# Nanobody substitutions against anthranilate 1,2-dioxygenase

The target was anthranilate 1,2-dioxygenase from Pseudomonadota.

Target sequence: MISIENRNAVTDLLAAATLRLDEDELESWVECFEETAVYRILSRENVARGLPLPLFQCDNKNMLRDRVLSLRKANVTNPHRDCHVAGLPALEAEADGTISVTSSYALYQTDPDGVGRLFSVGRYRDRIRIAGSAAKFIERVVIVDMFSIPTMLSTPI

Starting nanobody, numbered sequentially: EVQLVESGGGLVQPGGSLRLSCAASDYLSRFLTLGWYRQAPGKGREFVAAIAWDGYPAYADSVKGRFTISRDNSKNTVYLQMNSLRAEDTAVYYCAAIKNSYTLKTYWGQGTQVTVSS

Here is the predicted structure of the unmutated complex.
């Protein structure tokens, strides 16, 4: 089973990832990932069919950095405030010492007029490595059930 | 409903190039992602490449460095440039797209044949 120390490291990582997005700390959010980590967004329907055409994919951390730079240019024109609400994670130890994590999420966005709307609902499927006391994603897959019509450059989920 | 029409397939020698086109019946801005799958005889469909709504591409490992996906919003067309073609690239290539809607439904084209042989 997973030790209490490793559980705490995982839950601290999950909390940091969503809080950094909510606080517009996108550069720090990227640091939640290992250099070769994959981030992708898939639809629930396509995952169920075994044909997961990605809605979005970064194959490594440098691509995530590039994405953040692009968002910084666009966010001057499309401001919003994010709020993630995540469910309790389900953790499973893998034979190679990594941890698989599944959790539900709801993401609200509030526009400058103070109007909040549900932007996305789904789940995270994560693969996490713990080195010493630090946990990092080696993979984060966002499986969306619902996705509002976004601007051309939406923030990470 | 959305229609996707592929073109540009054909017969080519190993090492050659082809460019596939996928014309959409709607503005490309209305799709979250567009991409390509392929299916060789007797095999299942396999992912080839996708391009996200912001232009960011993704590729299957087997085609990285040889294939390039791109989009032209003014022509409502997505392209797949295929270079350094190999016999194993022989397949029917299908355009696929996910419309920007709450159902995230995937639309498929009818396919275009690519044959790589001497």

Every structure and binding effect described here was computed, and none was measured.

## Y56->F, A96->F, L104->Y

Binder Y56 in CDR2 lay against target F56, C58 and M63. In CDR3, A96 grazed target L53, and L104 rested on target S43 and F147. The predicted outcome of Y56->F, A96->F and L104->Y was a loss of binding. No reliable pose emerged. The added CDR3 bulk may have crowded the interface, but no substitution was isolated.

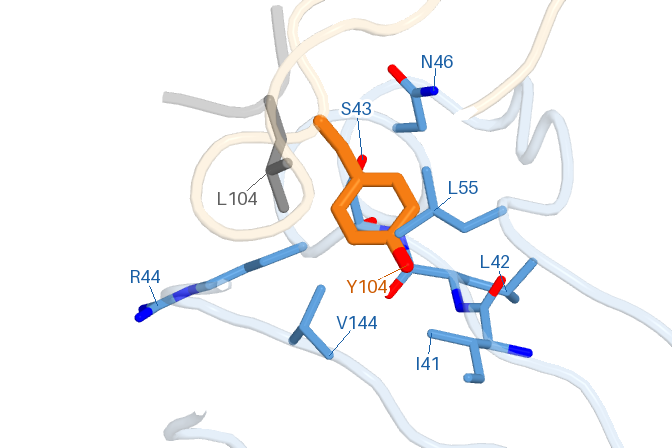
L104->Y near target S43, L55 and V144, with the mutant laid onto the parent's pose (old side chain gray, new orange, target residues blue). Dashes in these pictures mark polar contacts in a single prediction; the description keeps to bonds found in a majority of the models.

## I98->S

Binder I98 in CDR3 packed against target L53 and L55. Carrying I98->S, the modelled complex appeared less stable than the parent's, and its pose was uncertain. A small, polar serine probably could not cover the two leucines as isoleucine had.

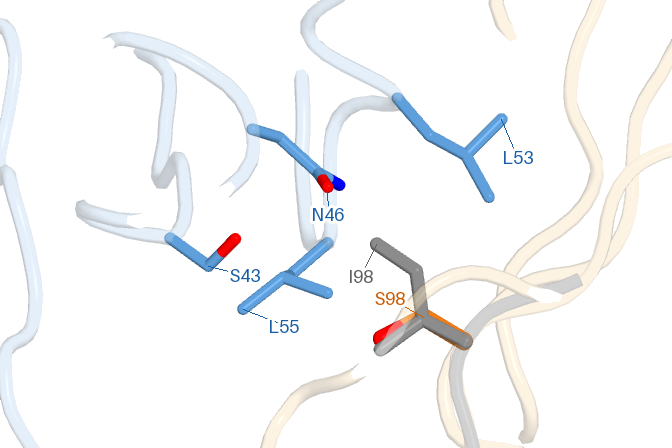
I98->S beside target L53 and L55.

## W53->L, Y56->G, T103->G

In CDR2, binder W53 covered target M152 and L153, and Y56 met target F56, C58 and M63. CDR3's T103 brushed target E45. With W53->L, Y56->G and T103->G, the binder was impaired in predicted binding. It could not be placed with confidence. Removing two aromatic rings while adding flexible glycines may have cost both packing and loop order.

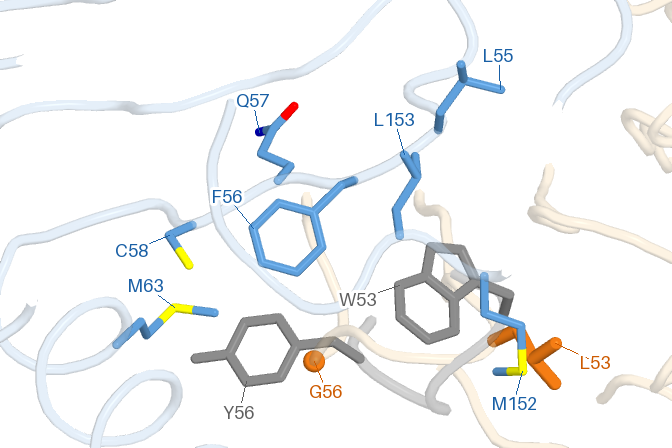
W53->L and Y56->G near target F56, M63, M152 and L153.

## D54->V, S101->D

Binder D54 in CDR2 formed a salt bridge with target R67 and touched target L153, while S101 in CDR3 had no steady partner. The D54->V, S101->D form was predicted to grip the target more tightly, and became the parent sequence.

V54 lightly touched target L55, F56, R67, L153 and S154, and D101 remained unengaged. Binder W53 lost target M152, and binder Y56 lost target F56. Valine may have suited these partly hydrophobic surroundings better than a charge, although the contacts did not clearly explain the gain or separate the substitutions.

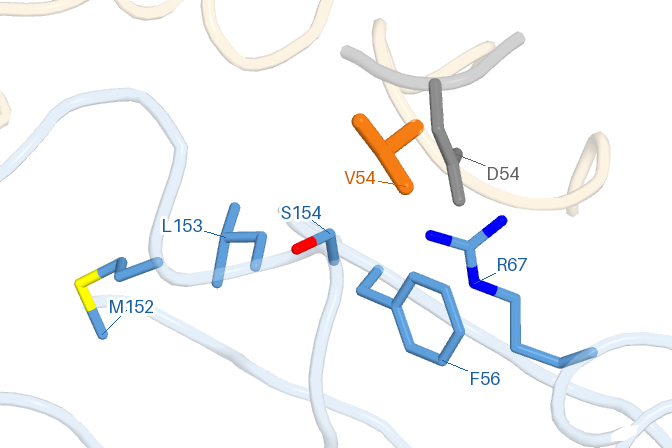
D54->V among target F56, R67 and L153.

## T33->N, Y56->S

Binder T33 in CDR1 lay along target L53, P54 and L55, hydrogen bonding to the P54 backbone. Binder Y56 contacted target C58 and M63. The computed outcome of T33->N and Y56->S was a large loss of binding. With no dependable pose, the cause stayed open, though both substitutions removed nonpolar surface.

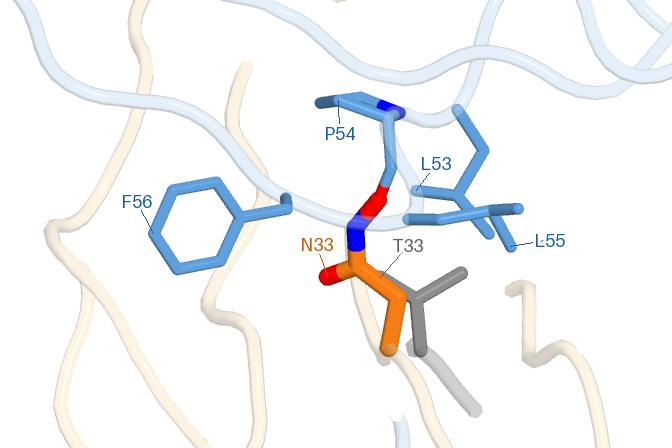
T33->N beside target L53, P54 and L55.

## Y56->S, Y102->P

Binder Y56 still rested on target C58 and M63, and Y102 in CDR3 on target F147. Carrying Y56->S and Y102->P, the complex appeared less stable in the prediction than the parent's. S56 only skimmed target Q57 and M63, and P102 just reached target M146. Thinner packing at both sites was a plausible cause, and proline may also have constrained CDR3.

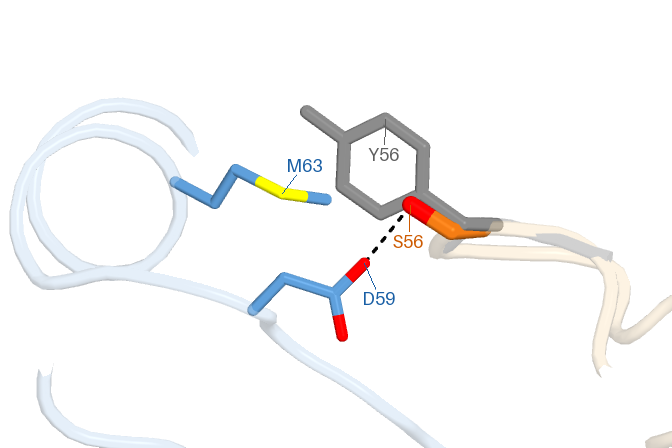
Y56->S near target D59 and M63, with the parent laid onto the mutant's pose.

## Y56->R, A58->P, Y102->F

Binder Y56 touched target C58 and M63, A58 in CDR2 touched target Q57, and Y102 touched target F147. With Y56->R, A58->P and Y102->F, predicted binding was essentially unchanged, so the parent sequence stayed.

R56 kept M63 and formed a salt bridge with target D66, while P58 kept Q57. F102 only grazed target M146, F147 and S148, and binder framework Y37 lost a hydrogen bond to the target L51 backbone. Gains and losses may have cancelled.

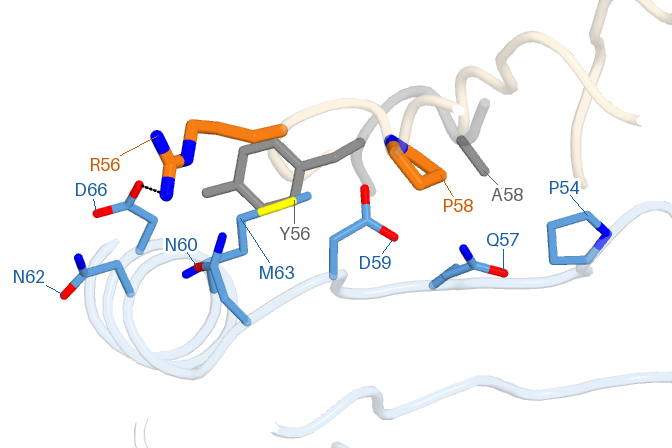
Y56->R and A58->P near target Q57, M63 and D66.

## A96->L

Binder A96, at the base of CDR3, made slight contact with target L53. The A96->L form was expected to grip the target less tightly, and no clear pose was found. Together with the earlier mutant containing A96->F, this suggested little room for a larger side chain.

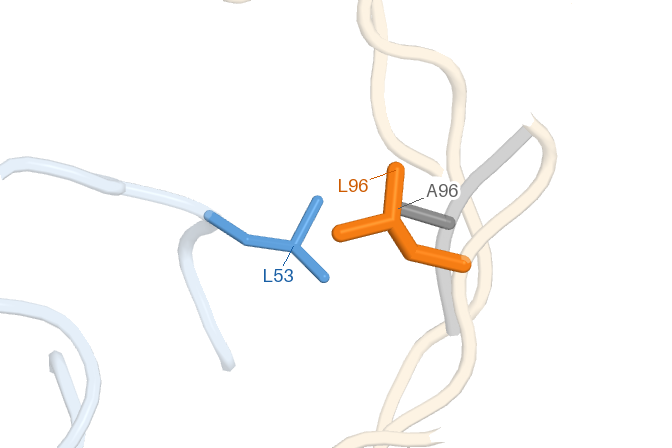
A96->L next to target L53.

## L104->M

In this parent sequence, binder L104 sat against target S43 and M146. The predicted outcome of L104->M was no real change in binding, and leucine was retained. M104 contacted target S43, L55 and F147, and binder Y56 gained a hydrogen bond to target D66. A flexible hydrophobic side chain of similar size apparently served equally well.

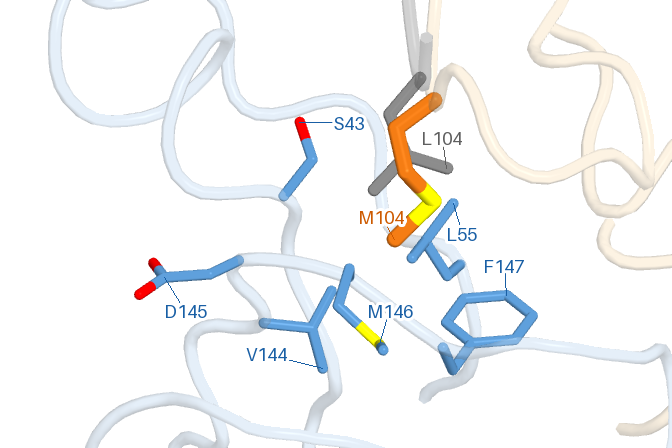
L104->M among target S43, L55, M146 and F147.

## L34->V, G35->T, I98->Y

Binder L34 and G35 in CDR1 both brushed target L53, while I98 packed on target L53 and L55. Carrying L34->V, G35->T and I98->Y, the modelled complex appeared far less stable than the parent's. Its geometry was unresolved. Threonine and tyrosine may have overfilled the space around target L53, but the individual effects were unknown.

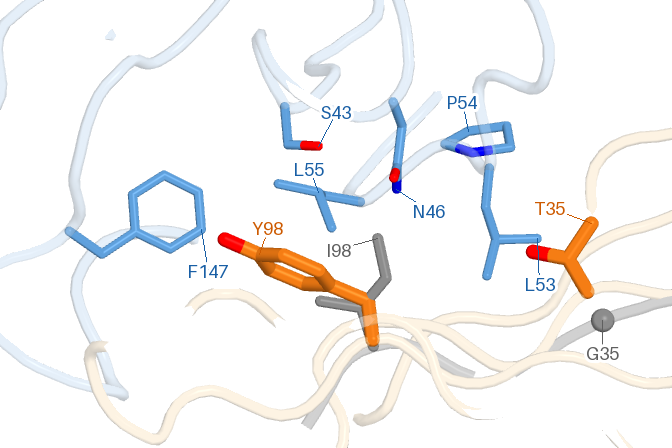
I98->Y and G35->T around target L53, P54 and L55, with the mutant laid onto the parent's pose.

## L32->F, A50->T, A52->G

Binder L32 in CDR1 leaned on target L55. In CDR2, A50 met target P54, and A52 lightly touched target L55 and F56. With L32->F, A50->T and A52->G, the binder was impaired in computed binding. No trustworthy pose resulted. Larger residues at 32 and 50 might have pushed this target segment away, or glycine might have loosened CDR2.

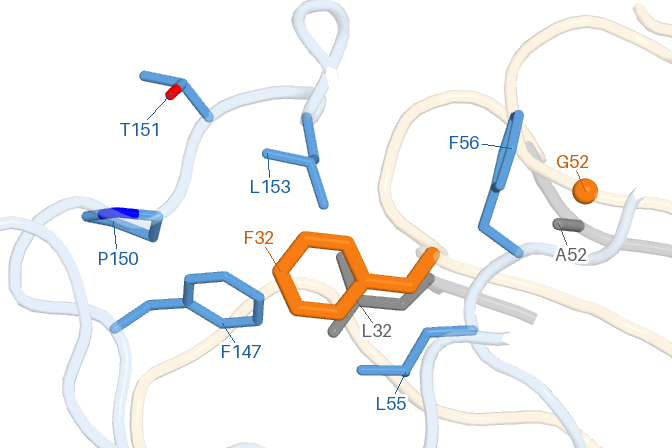
L32->F and A52->G near target L55, F56 and F147.

## T103->I, T106->S

In CDR3, binder T103 skimmed target E45, and T106 hydrogen bonded to target N46. The T103->I, T106->S form was predicted to grip the target less tightly. Its placement was uncertain. Serine preserved a hydroxyl, so isoleucine beside an acidic residue was one possible cause and the lost methyl at 106 another.

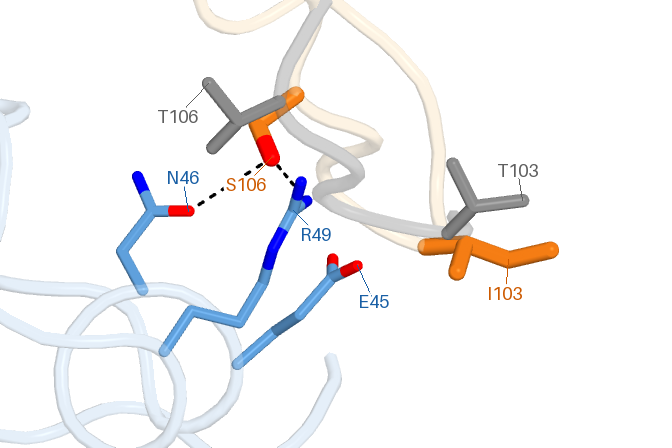
T106->S and T103->I near target E45, N46 and R49.

## P57->I

Binder P57 in CDR2 made only glancing contact with target D59. The modelled outcome of P57->I was a loss of binding, without a well-defined pose. So light a contact explained little, and proline may instead have helped hold the shape of CDR2.

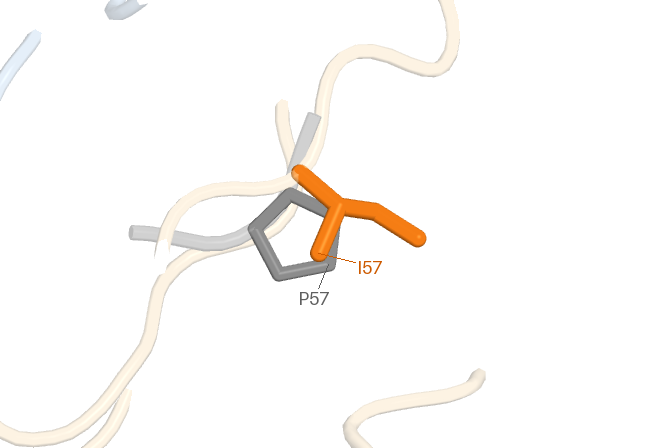
P57->I, with no target residue close enough to be drawn.

## A52->Q, W53->L, A58->R

Binder A52 grazed target L55 and F56, W53 no longer had a steady partner, and A58 touched target Q57. Carrying A52->Q, W53->L and A58->R, the predicted complex appeared more stable than the parent's, and all three were carried forward.

Q52 packed on target F56 and hydrogen bonded to the target Q57 backbone. R58 kept Q57 and added a salt bridge to target D59, while binder L53 stayed unengaged. Binder L104 gained target L55, but binder T33 lost both L55 and its bond to the target P54 backbone. Binder Y37 also lost its bond to the target L51 backbone. The longer polar side chains probably outweighed these losses, though neither was tested alone.

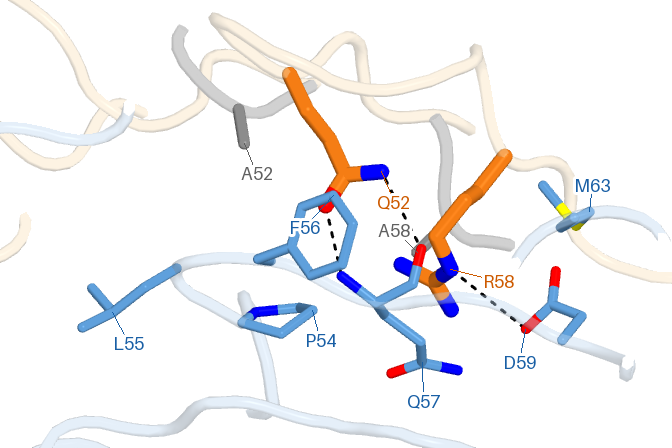
A58->R and A52->Q beside target F56, Q57 and D59.

## N100->Y

Binder N100 in CDR3 lightly touched target P150, T151 and M152. With N100->Y, the binder was effectively unchanged in predicted binding, and asparagine stayed. Y100 packed on target I149 and P150 and hydrogen bonded to the I149 backbone. The contacts did not explain why this brought no benefit.

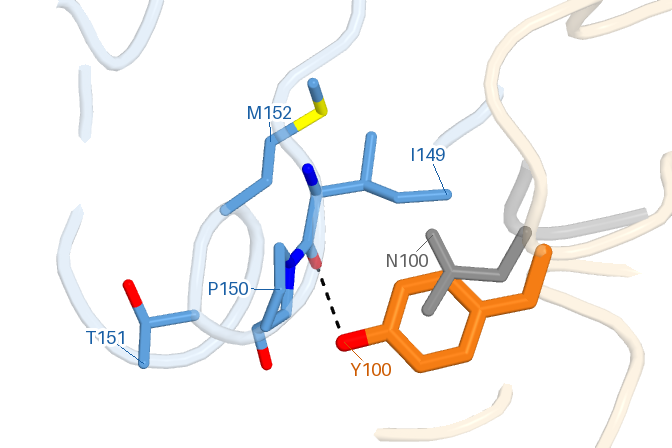
N100->Y along target I149, P150, T151 and M152.

## T33->N

Binder T33 now packed only on target L53. The T33->N form was predicted to grip the target more tightly, and became the parent sequence. N33 kept L53 and restored the hydrogen bond to the target P54 backbone, probably through its amide's longer reach. The earlier mutant containing T33->N had also carried Y56->S, and its parent already had this bond, so context likely mattered.

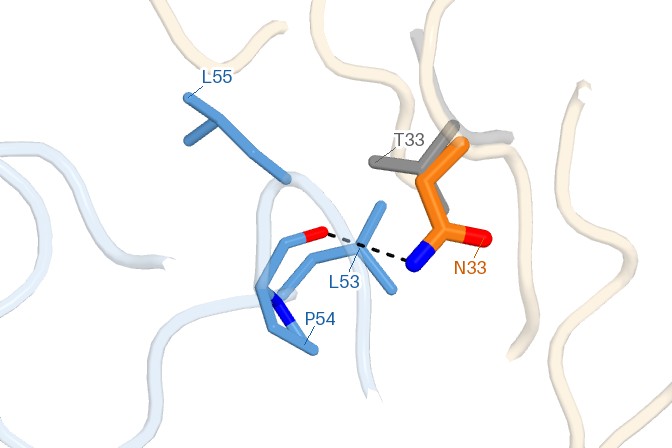
T33->N alongside target L53, P54 and L55.

## R30->S, Y56->S

Binder R30 in CDR1 had no steady target contact, and Y56 now lay against target D66. The computed outcome of R30->S and Y56->S was a gain in binding, and both were kept.

S30 remained unengaged, and S56 packed on target M63. Binder framework Y37 and W108 gained packing on target P52, while binder T106 lost its hydrogen bond to target N46. Y56->S had appeared in two mutants that fared worse, but Q52 and R58 may since have made the ring dispensable. A contribution from R30->S could not be excluded.

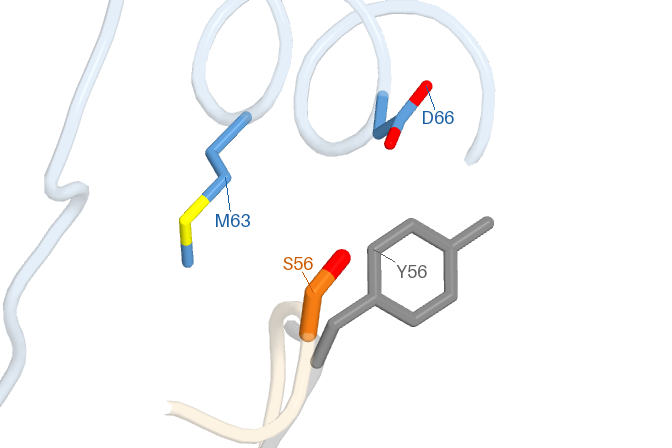
Y56->S near target M63 and D66.

## The resulting design

The best design overall combined R30->S, T33->N, A52->Q, W53->L, D54->V, Y56->S, A58->R and S101->D. It was predicted to bind far better than the starting nanobody, with a confidently modelled interface.

Final sequence: EVQLVESGGGLVQPGGSLRLSCAASDYLSSFLNLGWYRQAPGKGREFVAAIQLVGSPRYADSVKGRFTISRDNSKNTVYLQMNSLRAEDTAVYYCAAIKNDYTLKTYWGQGTQVTVSS

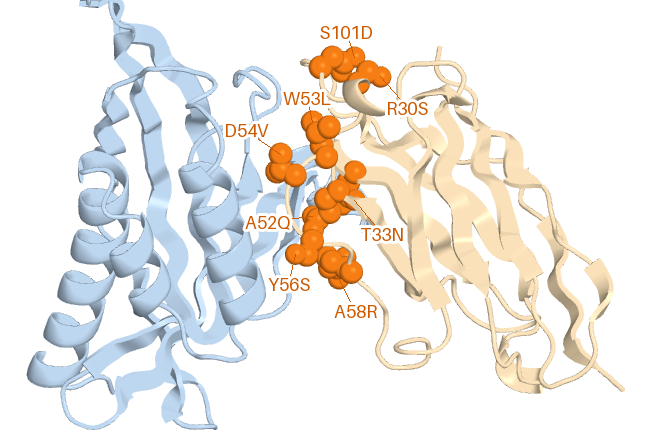
The final complex, with the target pale blue, the binder pale orange and side chains that differ from the start as orange spheres.

## What the predictions favored for this target

The interface centred on the target's loop and strand from P52 to D59. The predictions favored aliphatic cover for target L55, supplied by binder L32, I98 and L104, with I98 also reaching target L53 and P54. Methionine was an equivalent choice at 104. Binder aromatics Y37 and W108 lay on target P52, and Y102 on target I149.

The target's backbone suited polar side chains: binder Y37 bonded to P52 and L53, N33 to P54, and Q52 to Q57. In CDR2, the favored combination also included valine at 54 against target F56 and R67, arginine at 58 opposite target D59, and, with Q52 and R58 present, serine at 56 against target M63.

Single substitutions argued against enlarging binder A96, making I98 small and polar, or replacing P57 with isoleucine. Added bulk at binder positions 32, 35, 50 and 98 was also disfavored, though only in combinations. Extra contacts from tyrosine at 100 brought no predicted gain, and the verdict at positions 33 and 56 depended on the rest of the sequence.